Side-chain substitutions in a minibinder against a Bursaphelenchus RING-type protein

The site posed a mixed chemical problem: a binder had to cover nonpolar side chains on helices, pair with the backbone of an exposed strand, and accommodate the charged groups around both. The target was a RING-type domain-containing protein from Bursaphelenchus, possibly just one domain of it, and the binder was a 76-residue minibinder. Nothing was measured experimentally; all structures and binding effects were computational predictions.

Target sequence: MADNDLTESISLAESINVDKLLQKLECPVCFQLCSPPFFQCKNGHILCNCCLDNVKNCPLCRQPHGVSRSRALEEMVEMFQFPCAYKAQGCSAVMKFSEKGQHDETCAYQNVEVHKIEELVDNALENQNSKGVPVKLLFRRQPGKVPVVFIPYFAEKTLNHMKINKFLIDDTQAVSYLYALVRSRLKIKKNEAIFLMVGGTNLVLQSVPIGALYQTMQADNGILYVTYCSQPTFG

Starting binder sequence: MSYRIAKIVVKFKGLKIEINIIKKSSDGDKVTYDAWIVLSGEDDEDDGVEYPFNNYSSLEEIIEEIRRLLREILSQ

Structure prediction before any mutation:
Amino acid sequence: MADNDLTESISLAESINVDKLLQKLECPVCFQLCSPPFFQCKNGHILCNCCLDNVKNCPLCRQPHGVSRSRALEEMVEMFQFPCAYKAQGCSAVMKFSEKGQHDETCAYQNVEVHKIEELVDNALENQNSKGVPVKLLFRRQPGKVPVVFIPYFAEKTLNHMKINKFLIDDTQAVSYLYALVRSRLKIKKNEAIFLMVGGTNLVLQSVPIGALYQTMQADNGILYVTYCSQPTFG
Amino acid sequence: MSYRIAKIVVKFKGLKIEINIIKKSSDGDKVTYDAWIVLSGEDDEDDGVEYPFNNYSSLEEIIEEIRRLLREILSQ
């Protein structure tokens, strides 16, 4: 009979819900977990340090966001143990709040999907009885894919170099996809213009499928060369 | 918002295979996945070829496309 009372007491104490505590520690602006030091508004709402610099008024209560630091909250979170952010992926680690940031950045389970992909690659490689394939032999017209090379306009002065400029692109993609690739790989801001050309002709019709463009504009070696430029080339 | 899910580099018989996957979310809470596979020679770091994959609705779909690509390339 005494063991039942002790067991019940232990069970009730274990009902603390740290997941709800973690939800209260999320920044209401960027939704990432806040880390110490915790700064709060006049009504006690917290923001992460990055959003604090960009927000003058608390988004929850519109009071001026004070620079009050809650050392009590910092100490209270260290009284609990918190699960890894990748608990759903199989990580069973539990740690103090101060250790969670470093653990979550280095946790092997953040890459559970990576482990599946690694297994896929290893299985494919183990089942192959080949010597390997030179990359230059792979860069050609393939079923459903068009070989595209991006080249800077000869007078281009402002855009970064494209480290990997050879692409095998799905031939159902539109010309607009070429613009998106170039913007992404050169980190071109949305307010900056970019121009693409094939054979000296600007690519104005962005809805044209790349397969159709390839059929009419490919070079003699079977490659579609696309020139990029930050300024119009008419002058 | 985008998150890097994976960057895997595998070397196989003079070929360097780089697999990159990111998870994207939009304002409508729709999640999509992008990937790009870079194939290069181990001794020729400037001679890479990229296979881009964009706007897949599930991780399983983009993994299957990557598997198909790798089997096609490595079976030559």
């Amino acid at each position: 009979m005494a063991d039942n009372d002790l067991t019940e007491s232990i069970s009730l104490a274990e009902s603390i819900n740290v997941d709800k505590l973690l939800q209260k520690l999320e920044c209401p602006v960027c939704f990432q977990l806040c880390s110490p030091p915790f700064f709060q508004c006049k009504n006690g709402h917290i923001l992460c340090n990055c959003c604090l610099d960009n927000v003058k008024n608390c988004p929850l209560c519109r009071q001026p966001h004070g620079v009050s630091r809650s050392r009590a909250l910092e100490e209270m979170v260290e009284m609990f143990q918190f699960p890894c952010a990748y608990k759903a992926q199989g990580c069973s680690a539990v740690m103090k709040f101060s250790e969670k940031g470093q653990h979550d950045e280095t946790c092997a389970y953040q890459n559970v999907e990576v482990h599946k992909i690694e297994e896929l690659v290893d299985n494919a490689l183990e089942n192959q009885n080949s010597k390997g394939v030179p990359v230059k032999l792979l860069f050609r017209r393939q079923p459903g894919k068009v070989p595209v090379v991006f080249i800077p306009y000869f007078a281009e002065k402002t855009l970064n170099h494209m480290k990997i400029n050879k692409f095998l692109i799905d031939d159902t993609q539109a010309v607009s996809y070429l613009y998106a690739l170039v913007r992404s790989r050169l980190k071109i801001k949305k307010n900056e213009a970019i121009f693409l050309m094939v054979g000296g002709t600007n690519l104005v019709l962005q809805s044209v499928p790349i397969g159709a463009l390839y059929q009419t504009m490919q070079a003699d070696n079977g490659i579609l060369y696309v020139t990029y430029c930050s300024q119009p080339t008419f002058g | 918002m985008s998150y890097r899910i994976a960057k895997i580099v595998v070397k196989f018989k003079g070929l360097k295979i780089e697999i990159n996957i990111i998870k994207k979310s939009s304002d409508g809470d729709k999640v999509t996945y992008d990937a790009w596979i870079v194939l290069s020679g181990e001794d020729d770091e400037d001679d890479g070829v990229e296979y881009p994959f964009n706007n897949y609705s599930s991780l399983e779909e983009i993994i299957e496309e990557i598997r198909r690509l790798l089997r096609e390339i490595l079976s030559q």

Initially, the binder's helix and first two strands lay against the target's helical surface around Ile117 and Val121, while its fourth strand paired with target Lys166 through Leu168. Each variant was compared with the parent sequence, meaning the best design up to that point.

Substituting binder isoleucine 63 to alanine likely left complex formation unaffected. Ile63, on the helix, had packed against target Ile117, whereas alanine only grazed Ile117 and Leu120. Other binder residues also covered Ile117, which may explain the tolerance. The parent sequence was kept.

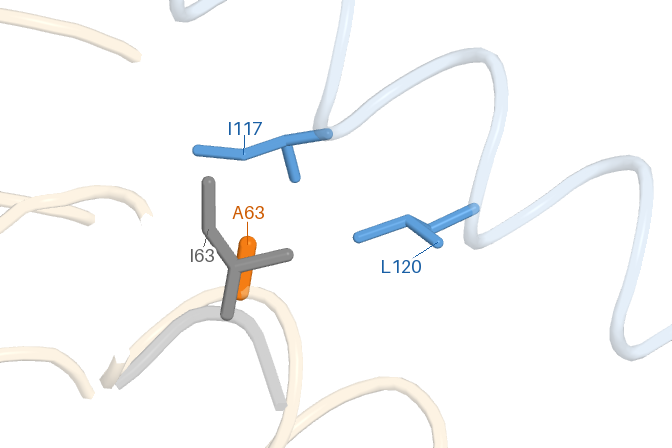
Binder isoleucine 63 to alanine beside target Ile117 and Leu120, with the old side chain gray, the new one orange and target residues blue. The close-ups each come from a single predicted structure, whose polar contacts are dashed; the text counts only contacts that most of the models share.

With glutamate 50 to tryptophan, the binder likely ranked far below the parent sequence. Glu50, in the fourth strand, had made backbone hydrogen bonds with target Lys166 and Leu168, packed against Phe167 and formed a salt bridge with Arg185. The variant could not be placed reliably, so its contacts were unknown, but a bulky, neutral indole could not have supplied that charge pair. It was dropped.

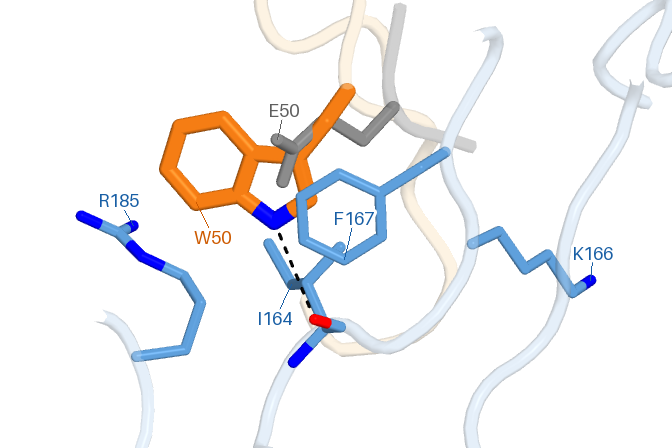
Binder glutamate 50 to tryptophan, with target Ile164, Lys166, Phe167 and Arg185.

The complex bearing glutamate 50 to arginine was likely far looser than that of the parent sequence. Here too, the binding geometry was uncertain. Reversing the charge would set a cation opposite target Arg185, plausibly turning attraction into repulsion. Glu50 stayed.

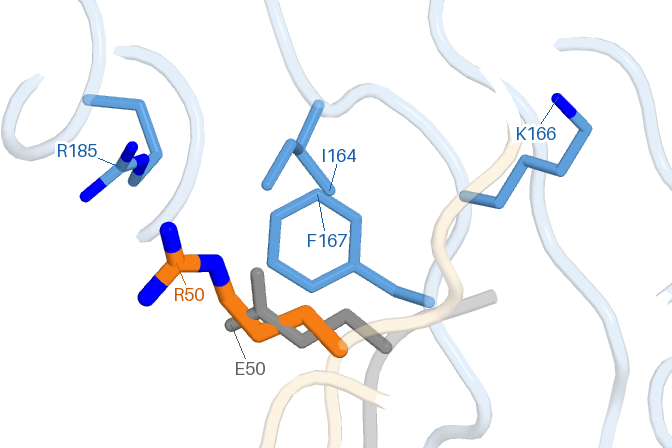
Binder glutamate 50 to arginine, with target Ile164, Lys166, Phe167 and Arg185.

Leucine 39 to phenylalanine merited a look, because it improved predicted binding. From the binder's third strand, leucine had scarcely reached target Val135 and Leu138, while phenylalanine packed against Leu138. The larger ring probably closed a gap between nonpolar surfaces. This variant became the parent sequence.

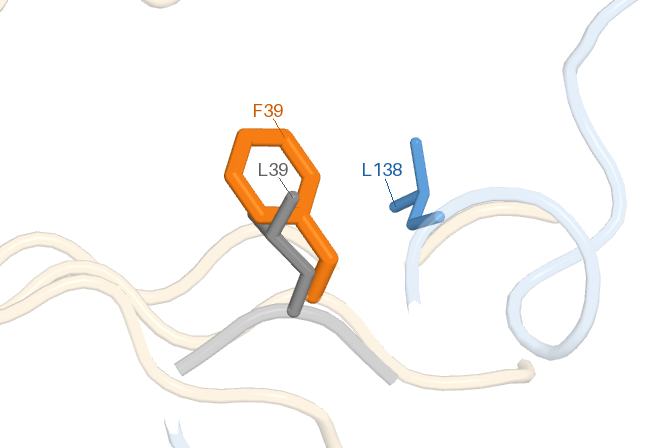
Binder leucine 39 to phenylalanine beside target Leu138.

Lysine 23 to arginine was evaluated next, and the resulting binder was predicted to be about as tight as the parent sequence. The substitution preserved the charge at this second-strand position, and neither residue contacted the target consistently. It was not adopted.

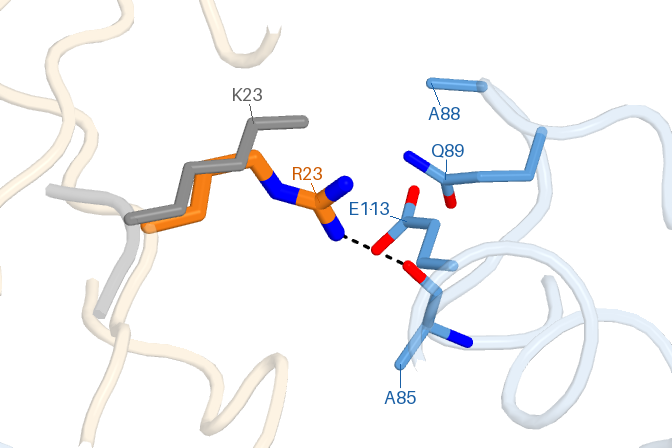
Binder lysine 23 to arginine, with target Ala85, Ala88, Gln89 and Glu113.

For predicted binding, proline 52 to histidine was beneficial. Proline, in the fourth strand, had packed against target Phe167. Histidine kept that contact, reached Leu181 and hydrogen-bonded to Tyr177, with further hydrogen bonds involving backbone at target Lys145 and Leu168. Proline lacks an amide hydrogen, so replacing it probably extended the strand pairing while adding a ring able to both pack and hydrogen-bond.

Elsewhere, binder Phe12, Leu15 and Asp47 gained packing against target Gln128, Leu138 and Val135, respectively. Asp47 lost its salt bridge to target Lys166, and binder Val38 and Val49 lost contact with Ile164 and Leu168. His52 joined Phe39 in the parent sequence.

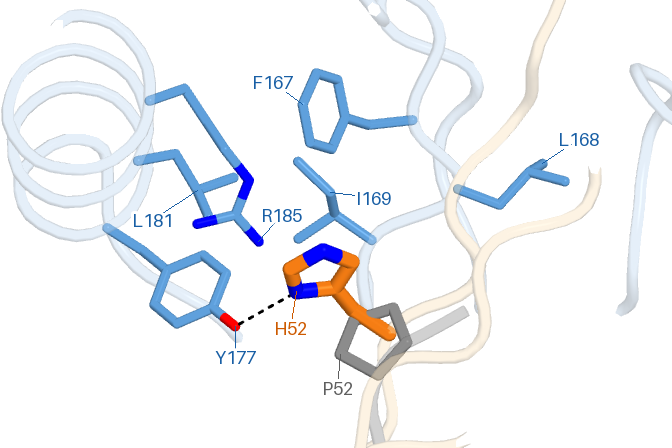
Binder proline 52 to histidine, with target Phe167, Leu168, Tyr177, Leu181 and Arg185.

Lysine 23 to arginine, tried on this new background, likely made little difference to complex formation. Unlike lysine, arginine brushed target Gln89. Binder Lys13 also gained contact with target Gly132, and binder Glu60 paired with target Lys116, but these additions brought no clear advantage. Lys23 remained.

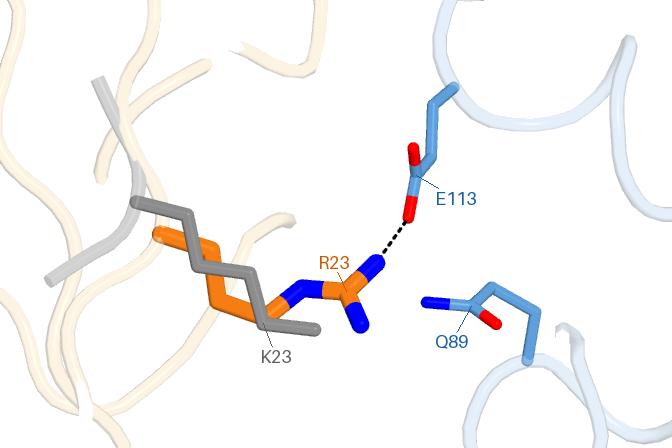
Binder lysine 23 to arginine, with target Gln89 and Glu113.

With isoleucine 8 to leucine, phenylalanine 12 to glutamate, glutamate 50 to alanine and leucine 59 to tyrosine, the binder likely ranked far below the parent sequence. In the first strand, Leu8 still met target Ile117 and Glu118, while Glu12 lost Gln128 and placed a charge against nonpolar Leu125. On the helix, Tyr59 retained contact with target Glu113. Ala50 preserved the strand pairing and Phe167 contact but lost the Arg185 salt bridge.

Binder Lys13 also shifted its hydrogen bonding from target Ser130 to Leu125 and Gly132, and binder Leu15 left Leu138. The missing salt bridge and new charge were plausible causes, though neither was isolated. The variant was discarded.

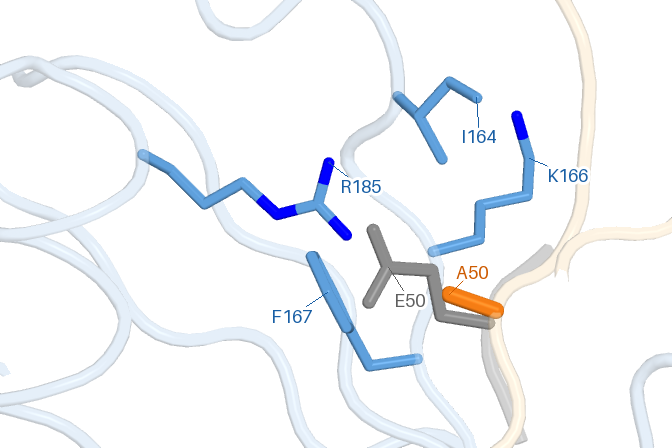
Binder glutamate 50 to alanine, with target Ile164, Lys166, Phe167 and Arg185.

The complex bearing valine 49 to serine, arginine 67 to aspartate, arginine 71 to threonine and isoleucine 73 to leucine was likely no different in tightness from that of the parent sequence. In the fourth strand, Ser49 still met target Phe139 and Lys166. On the helix, Asp67 kept contact with target Leu120, Thr71 drew back from Ala124, and Leu73 exchanged Leu138 for packing and a backbone hydrogen bond with Arg140. Either these positions were tolerant or their effects offset one another. None was carried forward.

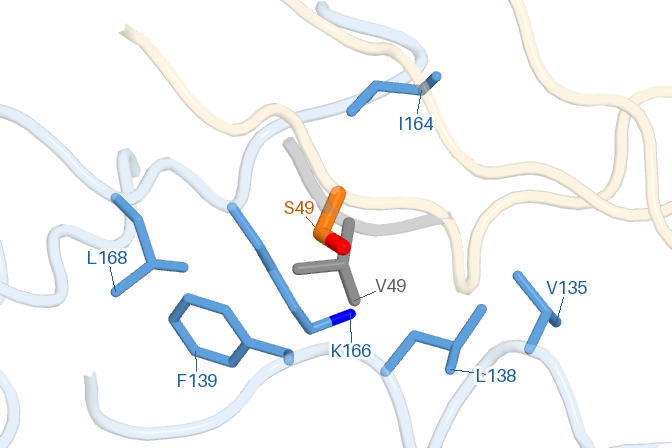
Binder valine 49 to serine, with target Val135, Leu138, Phe139, Lys166 and Leu168.

Glutamate 50 to aspartate deserved attention, because it impaired predicted binding. Aspartate retained the strand pairing, Phe167 packing and Arg185 salt bridge, and binder His52 even gained a hydrogen bond to target Arg185. The contacts therefore did not explain the decline, although a side chain one methylene shorter might have made them with poorer geometry. Glu50 was retained.

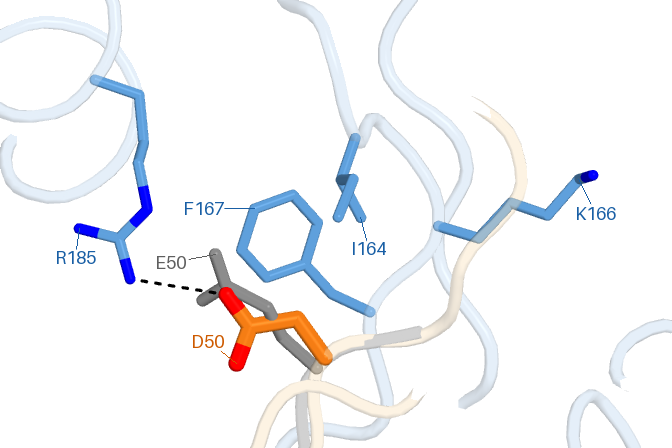
Binder glutamate 50 to aspartate, with target Ile164, Lys166, Phe167 and Arg185.

Glutamate 42 to leucine gave a binder expected to hold the target about as tightly as the parent sequence. Neither side chain at this loop position made a lasting target contact, so the added hydrophobicity apparently had no partner. The parent sequence stood.

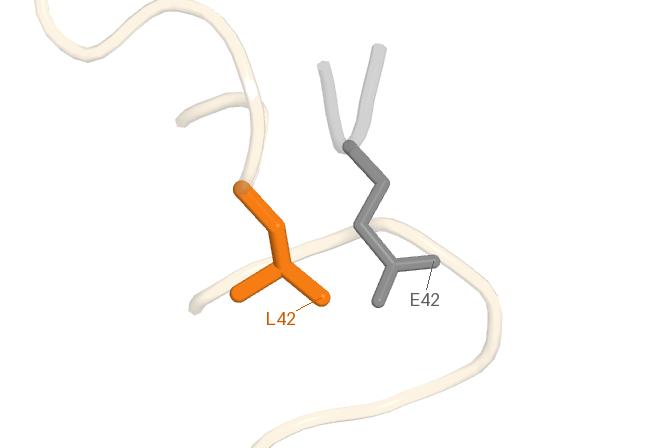
Binder glutamate 42 to leucine, with no target residue near enough to be drawn.

For predicted binding, the combination of alanine 6 to isoleucine, glycine 41 to aspartate, arginine 67 to lysine and isoleucine 73 to leucine was beneficial. In the first strand, Ile6 packed against target Ile117, which alanine had only skimmed. Asp41, in the third strand, remained marginally in touch with target Val135, and Lys67 preserved the Leu120 contact. Leu73 traded packing on target Leu138 for glancing contacts with Val133, Leu138, Arg140 and Gln142. Fuller coverage of Ile117 was a reasonable explanation, but no substitution could be credited alone. All four entered the parent sequence.

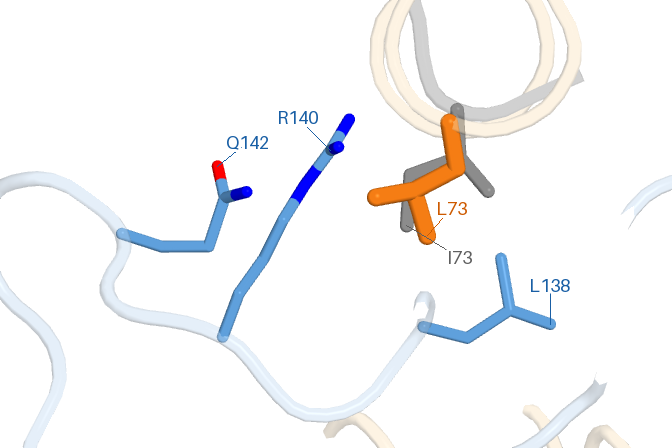
Binder isoleucine 73 to leucine, with target Leu138, Arg140 and Gln142.

Isoleucine 19 to valine likely neither favored nor disfavored complex formation. This second-strand residue switched from target Val121 to Ile117, while binder Leu70 gained contact with target Leu120. One nonpolar contact seemed to stand in for another, and Ile19 was kept.

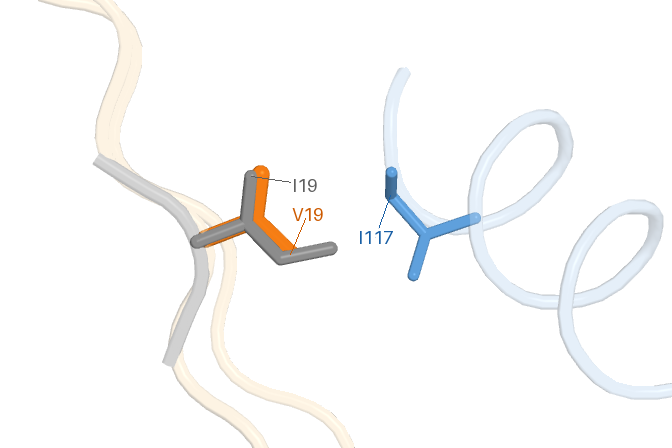
Binder isoleucine 19 to valine near target Ile117, with the old binder overlaid on the new pose.

With serine 57 to proline, the binder likely ranked alongside the parent sequence. Proline restricts backbone motion, but this loop position had no persistent target contact before or after. The substitution was set aside.

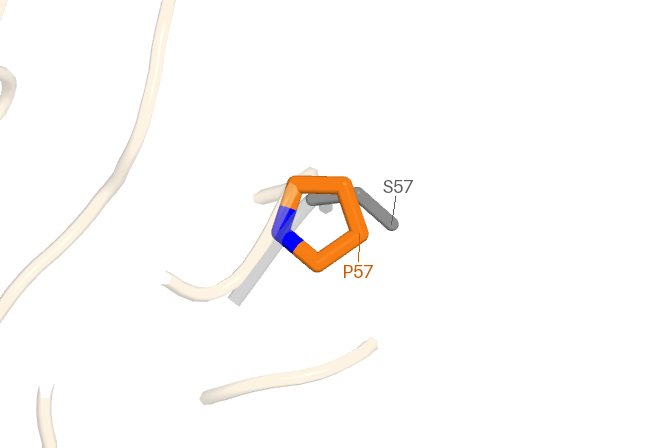
Binder serine 57 to proline, with no target residue close enough to appear.

The complex bearing lysine 13 to glutamate, aspartate 46 to asparagine, tyrosine 51 to methionine and leucine 73 to valine was likely much looser than that of the parent sequence. Loop residue Lys13 had hydrogen-bonded to the backbone of target Ser130 and packed along Ser130, Lys131 and Gly132; glutamate kept only the Ser130 packing. Asn46, also in a loop, loosened its contact with target Lys163. In the fourth strand, Met51 kept target Leu168 and met Lys145, but lost tyrosine's Gln142 contact and hydrogen bond to the Leu138 backbone. Val73 packed against Leu138, while binder Leu15 lost it.

Neither Glu13 nor Met51 had a side-chain donor for a backbone carbonyl, which may have mattered, although the effects could not be separated. The variant was rejected.

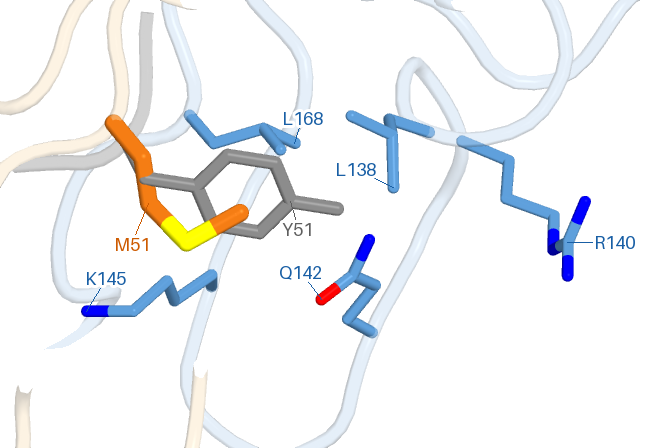
Binder tyrosine 51 to methionine, with target Leu138, Arg140, Gln142, Lys145 and Leu168.

Methionine 1 to tyrosine, on examination, did not move predicted binding. The terminal methionine had no stable contact, and tyrosine merely brushed target Glu26, outside the main site. Met1 stayed.

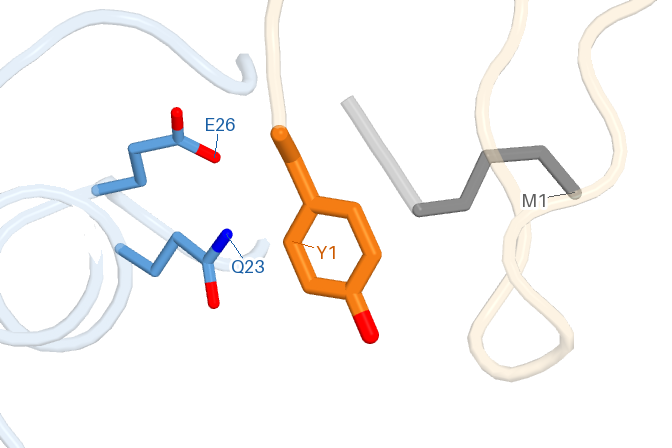
Binder methionine 1 to tyrosine near target Gln23 and Glu26, with the old binder overlaid on the new pose.

Phenylalanine 12 to leucine produced a binder modelled as roughly equal in tightness to the parent sequence. Both residues packed against target Leu125, suggesting that aromaticity was unnecessary there. Binder Lys13 lost contact with target Lys131, and binder Ser75 lost a backbone hydrogen bond with Gln128, at no evident cost. Phe12 remained.

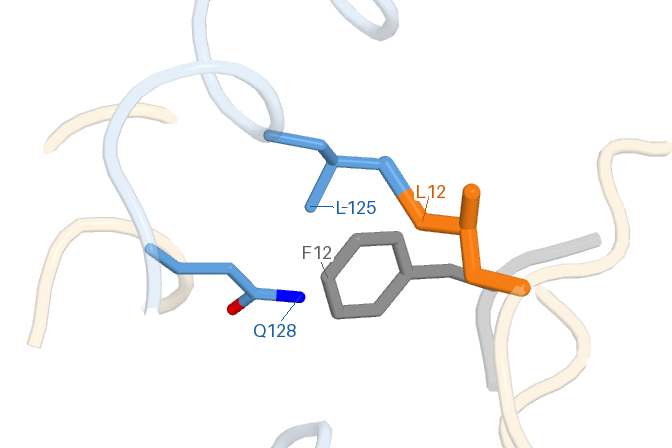
Binder phenylalanine 12 to leucine, with target Leu125 and Gln128.

For predicted binding, glutamate 72 to aspartate was inconsequential. This helix residue kept its backbone hydrogen bond with target Arg140, adding a salt bridge to Arg140 and a hydrogen bond to Gln142. Such polar contacts may only have repaid the cost of displacing water. The substitution was not taken up.

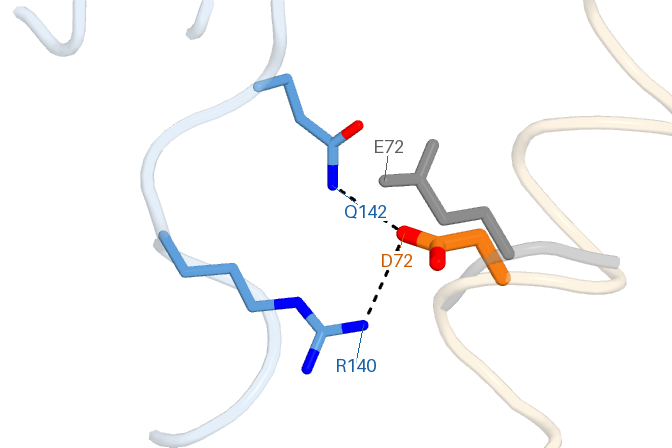
Binder glutamate 72 to aspartate, with target Arg140 and Gln142.

The best design overall carried Ile6, Phe39, Asp41, His52, Lys67 and Leu73. It was predicted to bind far better than the starting design, with a confidently modelled interface.

Final binder sequence: MSYRIIKIVVKFKGLKIEINIIKKSSDGDKVTYDAWIVFSDEDDEDDGVEYHFNNYSSLEEIIEEIKRLLRELLSQ

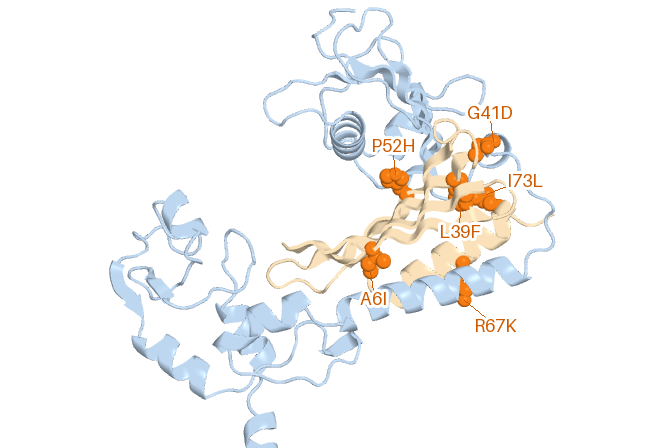
The whole final complex, with the target pale blue, the binder pale orange and side chains differing from the start as orange spheres.

The predictions favored an interface built on strand pairing with target Lys166 and Leu168. Binder position 50 did best as glutamate facing Arg185, and position 52 preferred histidine to proline, offering a backbone donor and a ring against Phe167, Tyr177 and Leu181. Phenylalanine at binder position 39 suited target Leu138. Nonpolar residues at binder positions 6, 8, 12, 19 and 70 covered target Ile117, Val121 and Leu125, with some freedom in size at 12 and 19. Binder Lys13 and Tyr51 appeared worth preserving as donors to the target backbone, though that evidence came only from combined substitutions.

The predictions argued against shortening Glu50, reversing its charge or replacing it with a bulky aromatic, and less certainly against a charge at position 12. The substitutions tried at binder positions 1, 23, 42, 57 and 72 offered no predicted gain, even when they added a salt bridge.